# Interface replacements in a minibinder against copper resistance protein C

The target is copper resistance protein C from Gammaproteobacteria.

Target sequence: MKSSNVIRSFALVLAIAAGQFSLQVAHAHAALQQSTPAANAVVASPGQIDLVFNETLIPRASRLKLLMKHGSSTMPIENFTTEIVNNGKTLRAKLPGPLAPGVYTVEYRAVGGDNHPMPGSFSFTVR

Starting binder sequence: QPLFYFWDDYDEYLYRQFVRRGLAPRLRAEKARLRAAGGASDIEIQSALFEIMLQEELRRRAQ

Backbone model:
């Protein structure tokens, strides 16, 4: 009695072939690779803030905020401009003048080619 | 209390288009869902709402 071995082998091959059609297109999300100032750094007042990402950003959808710690609350710093540099991978804030000594938080929203916004934050200290 | 905090004029544009189409209930539902699930920060919630509006605008433009 050998008639069912071919059917069992055929079913196994079909299961393997069906598994091969489970191709998933992994969309790369924007991810922060490094910043200047670095997270938790203590620095002299920077002239600019750079966020370096793993991929090219969409400029109109990628933004940052700069917040100064003020007691138990924060005060936004709003008088800077932003640009995208480094072949689209760096979100830069250009500061118009010195930052006062204190603790600052950078909040960001980075959007790459998959149109998926990736939020994040880090802090640094100006001495 | 605002449903969505604008980062800039582009955020406001997307929000106003979204509301004009009668789609604001989707933002309220998603915000409520994320708050009930817990663990999402304010900027993560804002980013999720922005994504909903961005994807709808991109879909509309492709029509």
């Amino acid at each position: 009695m050998k008639s069912s071995n071919v059917i069992r082998s055929f079913a196994l091959v079909l299961a393997i072939a069906a598994g091969q059609f489970s191709l998933q297109v992994a969309h790369a999300h924007a991810a922060l690779q490094q910043s200047t100032p670095a997270a938790n750094a203590v620095v002299a007042s920077p002239g600019q803030i750079d966020l370096v990402f793993n991929e090219t950003l969409i400029p109109r959808a990628s933004r940052l905020k700069l917040l100064m710690k003020h007691g138990s609350s924060t005060m936004p710093i709003e008088n800077f401009t932003t640009e995208i540099v480094n072949n689209g991978k760096t979100l830069r804030a250009k500061l118009p003048g010195p930052l006062a000594p204190g603790v600052y938080t950078v909040e960001y929203r980075a959007v790459g080619g998959d149109n998926h916004p990736m939020p994040g934050s880090f802090s640094f200290t100006v001495r | 209390q605002p449903l969505f905090y604008f980062w800039d004029d582009y955020d406001e544009y997307l929000y106003r288009q979204f509301v004009r189409r009668g789609l604001a209930p989707r933002l309220r539902a998603e915000k409520a869902r994320l708050r009930a699930a817990g663990g999402a920060s304010d900027i993560e919630i804002q980013s999720a709402l922005f994504e909903i509006m961005l994807q709808e605008e991109l879909r509309r433009r492709a029509q």

All structures and outcomes described here are model predictions rather than experimental results.

## Helix 3 and the N-terminal region

In our computational screen, changing binder Ser47 to Val is predicted to weaken binding greatly. In the starting design, the first baseline, this helix 3 serine hydrogen-bonds to the backbone of target Pro117 and rests against Pro119. Valine cannot make that bond, which may matter in this setting, but the mutant has no reliable docked structure and is dropped.

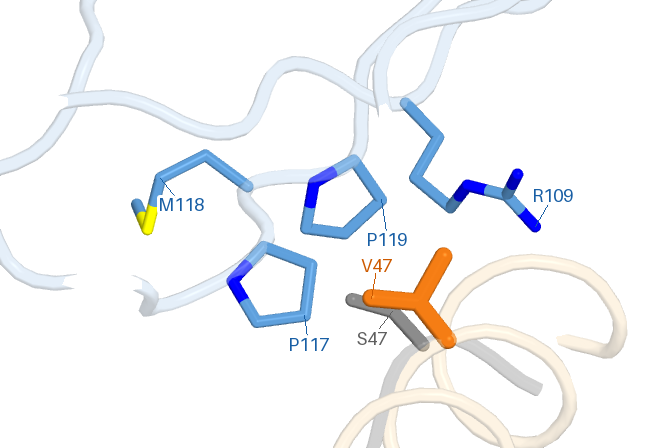
Binder Ser47 to Val near target Pro117 and Pro119, with the old side chain gray, the new one orange and target residues blue. The close-ups each come from a single predicted structure, whose polar contacts are dashed; the text counts only contacts that most of the models share.

Under binder Trp7 to Phe and Asp11 to Ser, the modelled interface becomes weaker. Phe7 keeps tryptophan's contacts with target strand residues Arg63, Leu64, Lys65, Tyr108 and Arg109, and adds Glu107. Ser11 trades a salt bridge to target Arg109 for a hydrogen bond, while binder Asp8 pairs with that arginine. The smaller ring or the lost charge could be responsible, and neither replacement is kept.

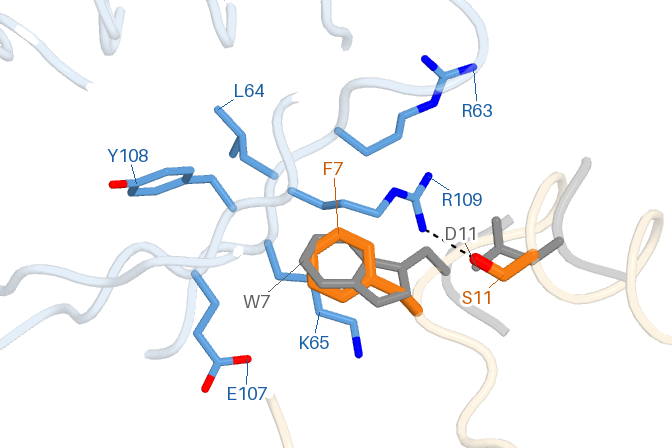
Binder Trp7 to Phe and Asp11 to Ser near target Arg63, Lys65 and Arg109.

If Tyr10 to His, Phe50 to Val and Arg61 to Tyr are introduced into the binder, the predicted verdict is severe impairment. In the baseline, Tyr10 lies against target Arg60, binder Arg61 brings a like charge near it, and Phe50 covers target Ala61, Arg109 and Pro117. Lost aromatic packing may outweigh any relief of repulsion, although the mutant cannot be placed with confidence. The baseline stands.

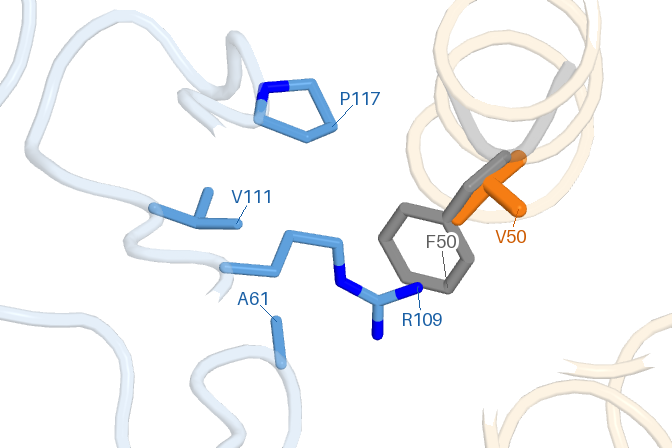
Binder Phe50 to Val near target Ala61, Arg109 and Pro117.

For binder Tyr10 to Phe, predicted binding goes up. Without its hydroxyl, this helix 1 ring contacts target Ala61 as well as Arg60, and binder Arg61 no longer sits near target Arg60. Closer packing and reduced repulsion are plausible contributors. This mutant becomes the baseline.

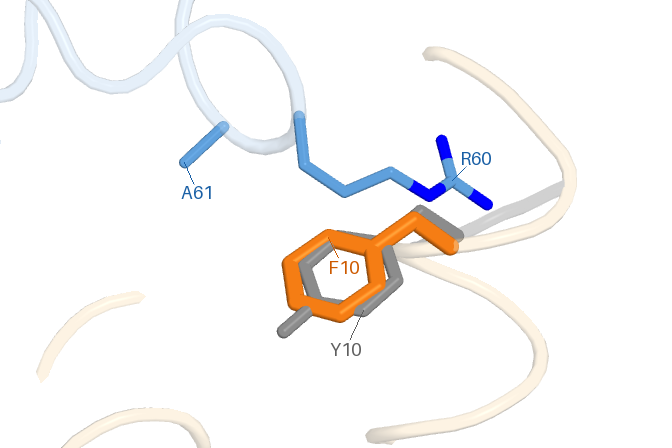
Binder Tyr10 to Phe near target Arg60 and Ala61.

With Phe50 to Glu, the binder is expected to bind far less tightly. No dependable complex emerges, and Phe50 stays. Although glutamate could in principle pair with target Arg109, the patch formed with Ala61 and Pro117 appears to need a broad nonpolar surface, and burying a carboxylate there would be costly.

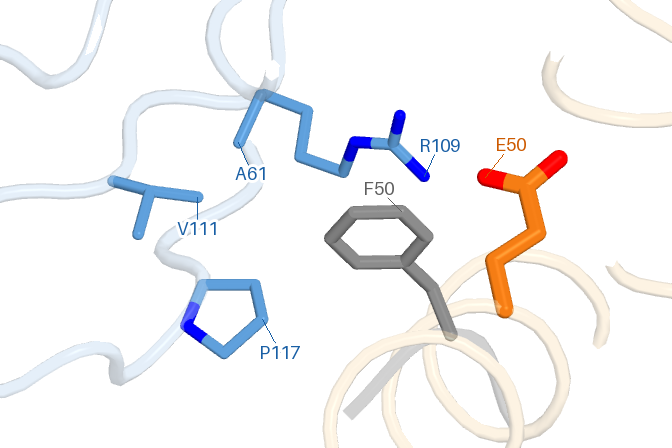
Binder Phe50 to Glu near target Ala61, Arg109 and Pro117.

## The target strands and neighboring prolines

Binder Tyr5 to Glu with Ile43 to Leu is predicted to strengthen binding. Tyr5 only grazes target Lys65, whereas Glu5 forms a salt bridge with it. Leu43 keeps isoleucine's contacts with target Glu107, Pro119 and Gly120. Elsewhere, Ser47 loses its hydrogen bond to target Pro117, and Leu54 its packing against target Asn115. The new charge pair is a plausible benefit, but its effect cannot be separated from that of Leu43. Both replacements carry forward.

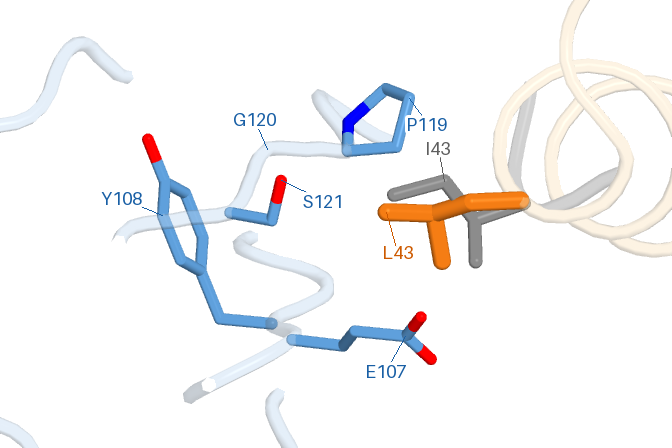
Binder Ile43 to Leu near target Glu107, Pro119 and Gly120.

Under binder Ser47 to Val and Glu51 to Ser, the computed interface becomes stronger. Ser47 now contacts only target Pro119, while Val47 also reaches Arg109 and Pro117. Ser51 retains target Pro117 but gives up glutamate's hydrogen bond and packing with His116. Valine's earlier failure suggests that context matters: here the serine has no hydrogen bond left to lose, and the smaller residue 51 may make room. Both replacements join the baseline.

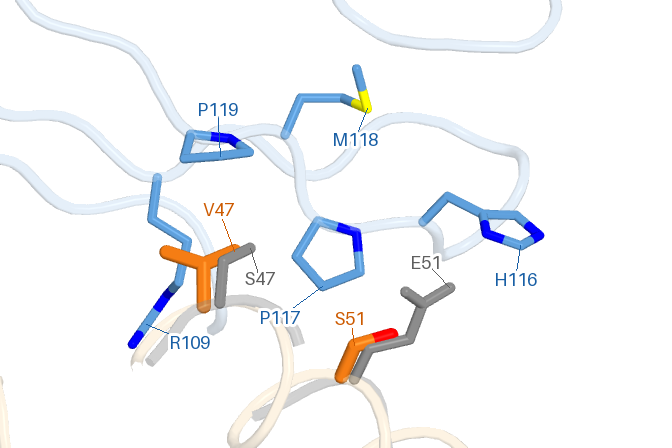
Binder Ser47 to Val and Glu51 to Ser near target His116, Pro117 and Pro119.

If the binder receives Trp7 to Asn, Leu43 to Asp and Leu54 to Phe, the prediction is a large impairment. Asn7 lacks the ring that spans the target strands, Asp43 would put an acid near target Glu107, and Phe54 adds bulk where leucine only brushes the target. With no trustworthy docked structure, these remain possible causes. The mutant is set aside.

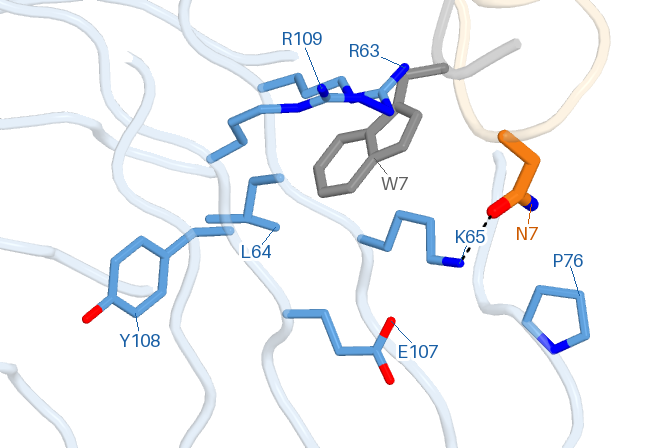
Binder Trp7 to Asn near target Arg63, Lys65 and Tyr108.

On returning binder Phe10 to Tyr, predicted binding stays about the same. Both rings lie against target Arg60 and Ala61, so the hydroxyl seems to matter little in this background. The baseline keeps Phe10.

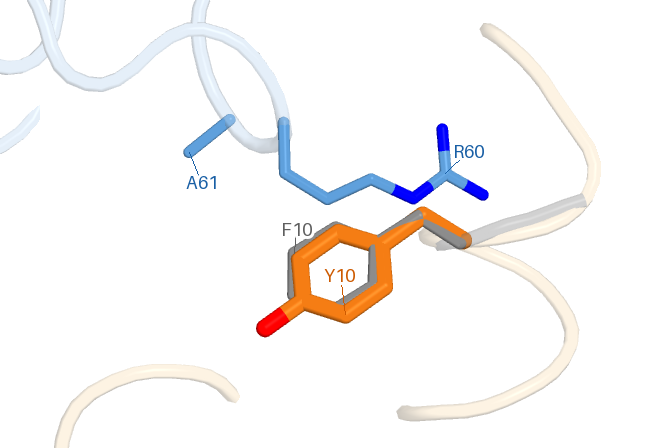
Binder Phe10 to Tyr near target Arg60 and Ala61.

With Val47 to Phe and Phe50 to Tyr, the binder is expected to bind much less tightly. Phe47 loses contact with target Pro117, and Tyr50 exchanges packing against target Ala61 for a hydrogen bond to its backbone. Binder Asp11 and Leu54 gain contacts, but Leu43 leaves target Pro119 and Gly120. The added bulk may unseat helix 3, and neither replacement is retained.

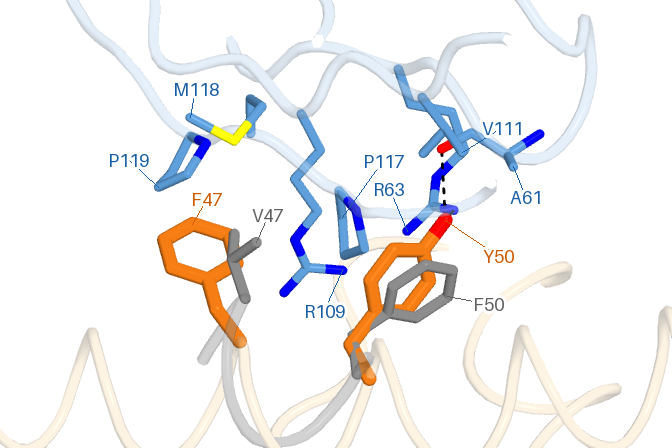
Binder Val47 to Phe and Phe50 to Tyr near target Ala61, Pro117 and Pro119.

Together, binder Glu5 to Tyr, Trp7 to Tyr and Leu43 to Glu are predicted to weaken binding sharply. Tyr5 touches target Lys65 without a salt bridge, and Tyr7 misses target Glu107 and Tyr108. Glu43 pairs with target Lys65, but sits near the like charge of Glu107 and loses Pro119 and Gly120. The relocated salt bridge apparently cannot offset these costs, and the baseline holds.

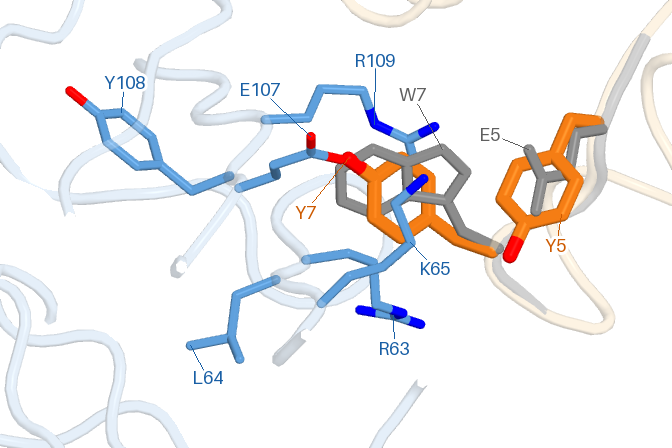
Binder Glu5 to Tyr and Trp7 to Tyr near target Lys65, Glu107 and Tyr108.

## The target arginines and the Asn115 loop

For binder Phe10 to Leu, Asp11 to Asn and Phe50 to Tyr, predicted binding falls steeply. These replacements remove the ring beside target Arg60, neutralize a partner of target Arg109 and add a hydroxyl near target Ala61. Any could contribute, as the mutant's placement is uncertain, and none is kept.

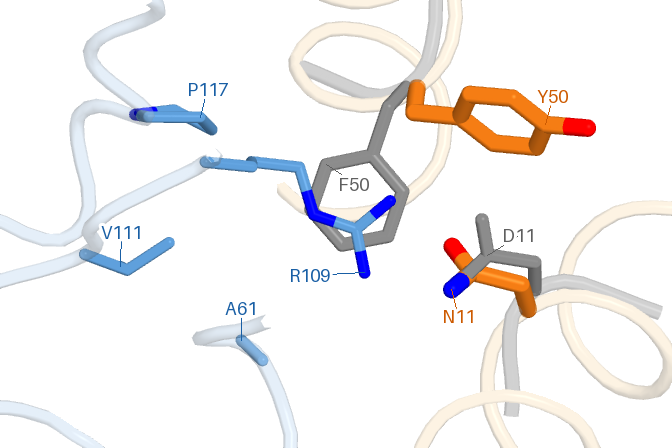
Binder Phe50 to Tyr and Asp11 to Asn, overlaid on the baseline pose, near target Ala61 and Arg109.

With Trp7 to Glu, Asp8 to Tyr and Leu43 to Val, the binder is expected to bind far more weakly. It gives up the broad indole, the acid that pairs with target Arg63, and some reach at position 43. No convincing complex is available to distinguish these losses, and the baseline is unchanged.

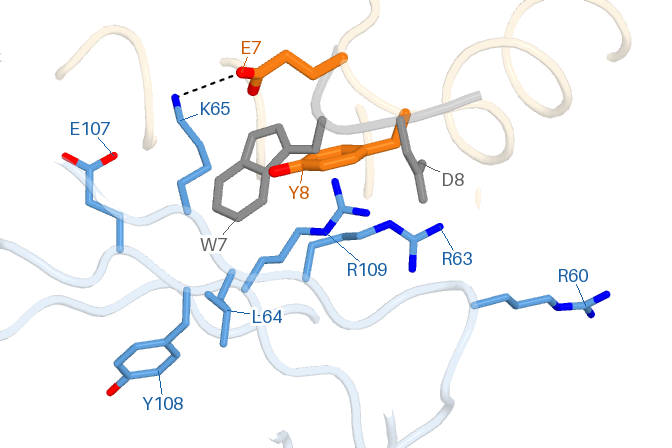
Binder Trp7 to Glu and Asp8 to Tyr near target Arg63, Lys65 and Arg109.

Under binder Phe10 to Tyr and Leu58 to Ile, the modelled interface becomes neither clearly stronger nor weaker. Tyr10 still meets target Arg60 and Ala61, and Ile58 rests against target Asn115 as leucine does. Both sites seem to tolerate these close relatives, but the mutant is not adopted.

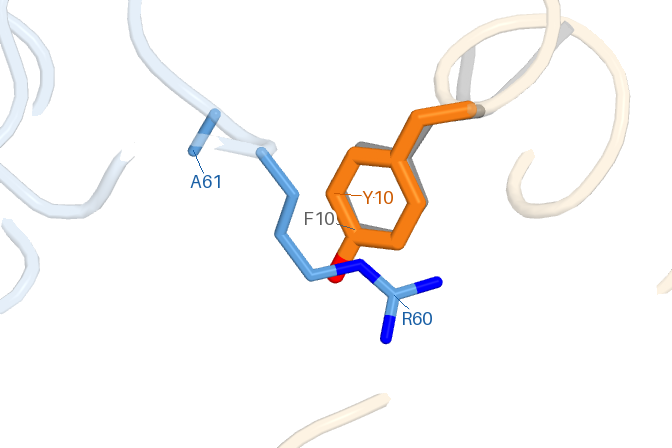
Binder Phe10 to Tyr beside target Arg60 and Ala61.

If binder Asp11 to Thr, Val47 to Phe and Phe50 to Leu are introduced, the computed verdict is a major impairment. All three baseline residues contact target Arg109, so the mutant probably disturbs both charge pairing and packing around it. It cannot be docked reliably and is discarded.

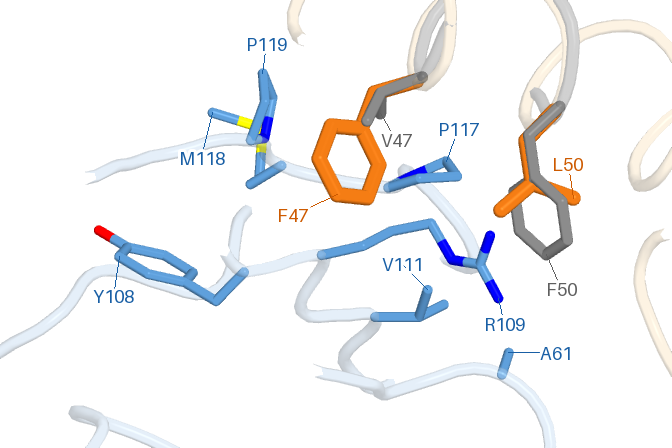
Binder Val47 to Phe and Phe50 to Leu, overlaid on the baseline pose, near target Arg109, Pro117 and Pro119.

For binder Asp11 to Ser and Gln55 to Glu, predicted binding drops greatly. Ser11 again makes a hydrogen bond to target Arg109 in place of the salt bridge, with binder Asp8 stepping in. Gln55 hydrogen-bonds to the backbone of target Asn115, whereas Glu55 makes no lasting contact, perhaps because it lacks the amide donor. Either loss may matter, and the baseline remains.

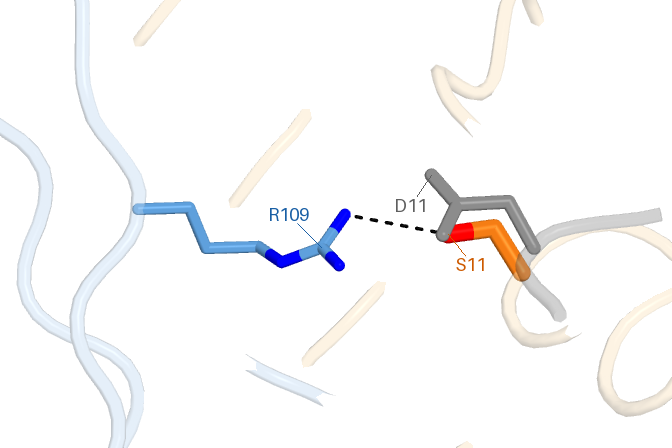
Binder Asp11 to Ser near target Arg109.

With Phe10 to Tyr, Phe18 to Ala and Leu58 to Ile, the binder is expected to bind more tightly. Tyr10 and Ile58 preserve the contacts with target Arg60, Ala61 and Asn115. That pair alone is roughly neutral, which points to Ala18 as the difference in this combination. Neither residue at position 18 steadily touches the target, so the contacts do not explain the gain. All three replacements are kept.

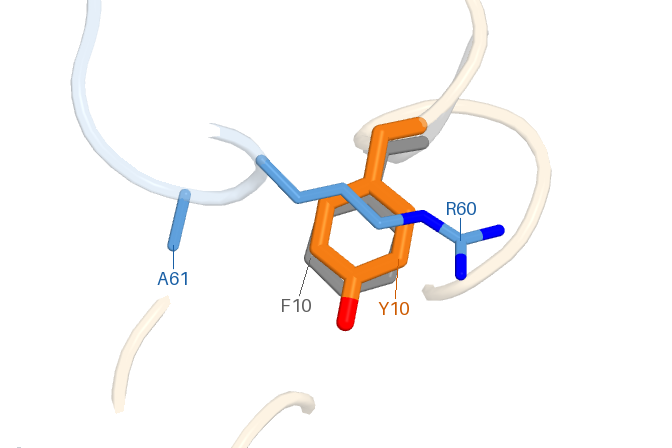
Binder Phe10 to Tyr alongside target Arg60 and Ala61.

## The whole interface

This last mutant is the best design overall, with a confidently modelled interface and far better predicted binding than the start. It carries Tyr5 to Glu, Phe18 to Ala, Ile43 to Leu, Ser47 to Val, Glu51 to Ser and Leu58 to Ile.

Final binder sequence: QPLFEFWDDYDEYLYRQAVRRGLAPRLRAEKARLRAAGGASDLEIQVALFSIMLQEEIRRRAQ

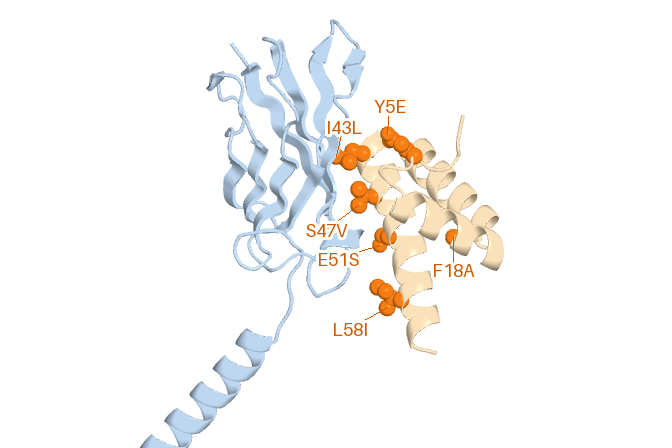
The final complex, with the target pale blue, the binder pale orange and side chains that differ from the start as orange spheres.

The predictions favor nonpolar packing bordered by well-placed acids. Binder Trp7 spans the target strands, Phe50 covers target Ala61, Arg109 and Pro117, and the aliphatic Leu43 and Val47 meet target Pro119. Val47 is favored only in the later background, together with Ser51. Binder Glu5, Asp8 and Asp11 pair with target Lys65, Arg63 and Arg109, respectively, while the Gln55 amide bonds to the target backbone at Asn115. Binder position 10 accepts Phe or Tyr, and position 58 Leu or Ile.

The predictions most directly disfavor an acid at binder position 50. On evidence from combined replacements only, they also argue against shrinking Trp7, neutralizing Asp11, placing acids at 43 or 55, enlarging 47 to Phe, or exchanging Phe50 for Tyr or a smaller side chain.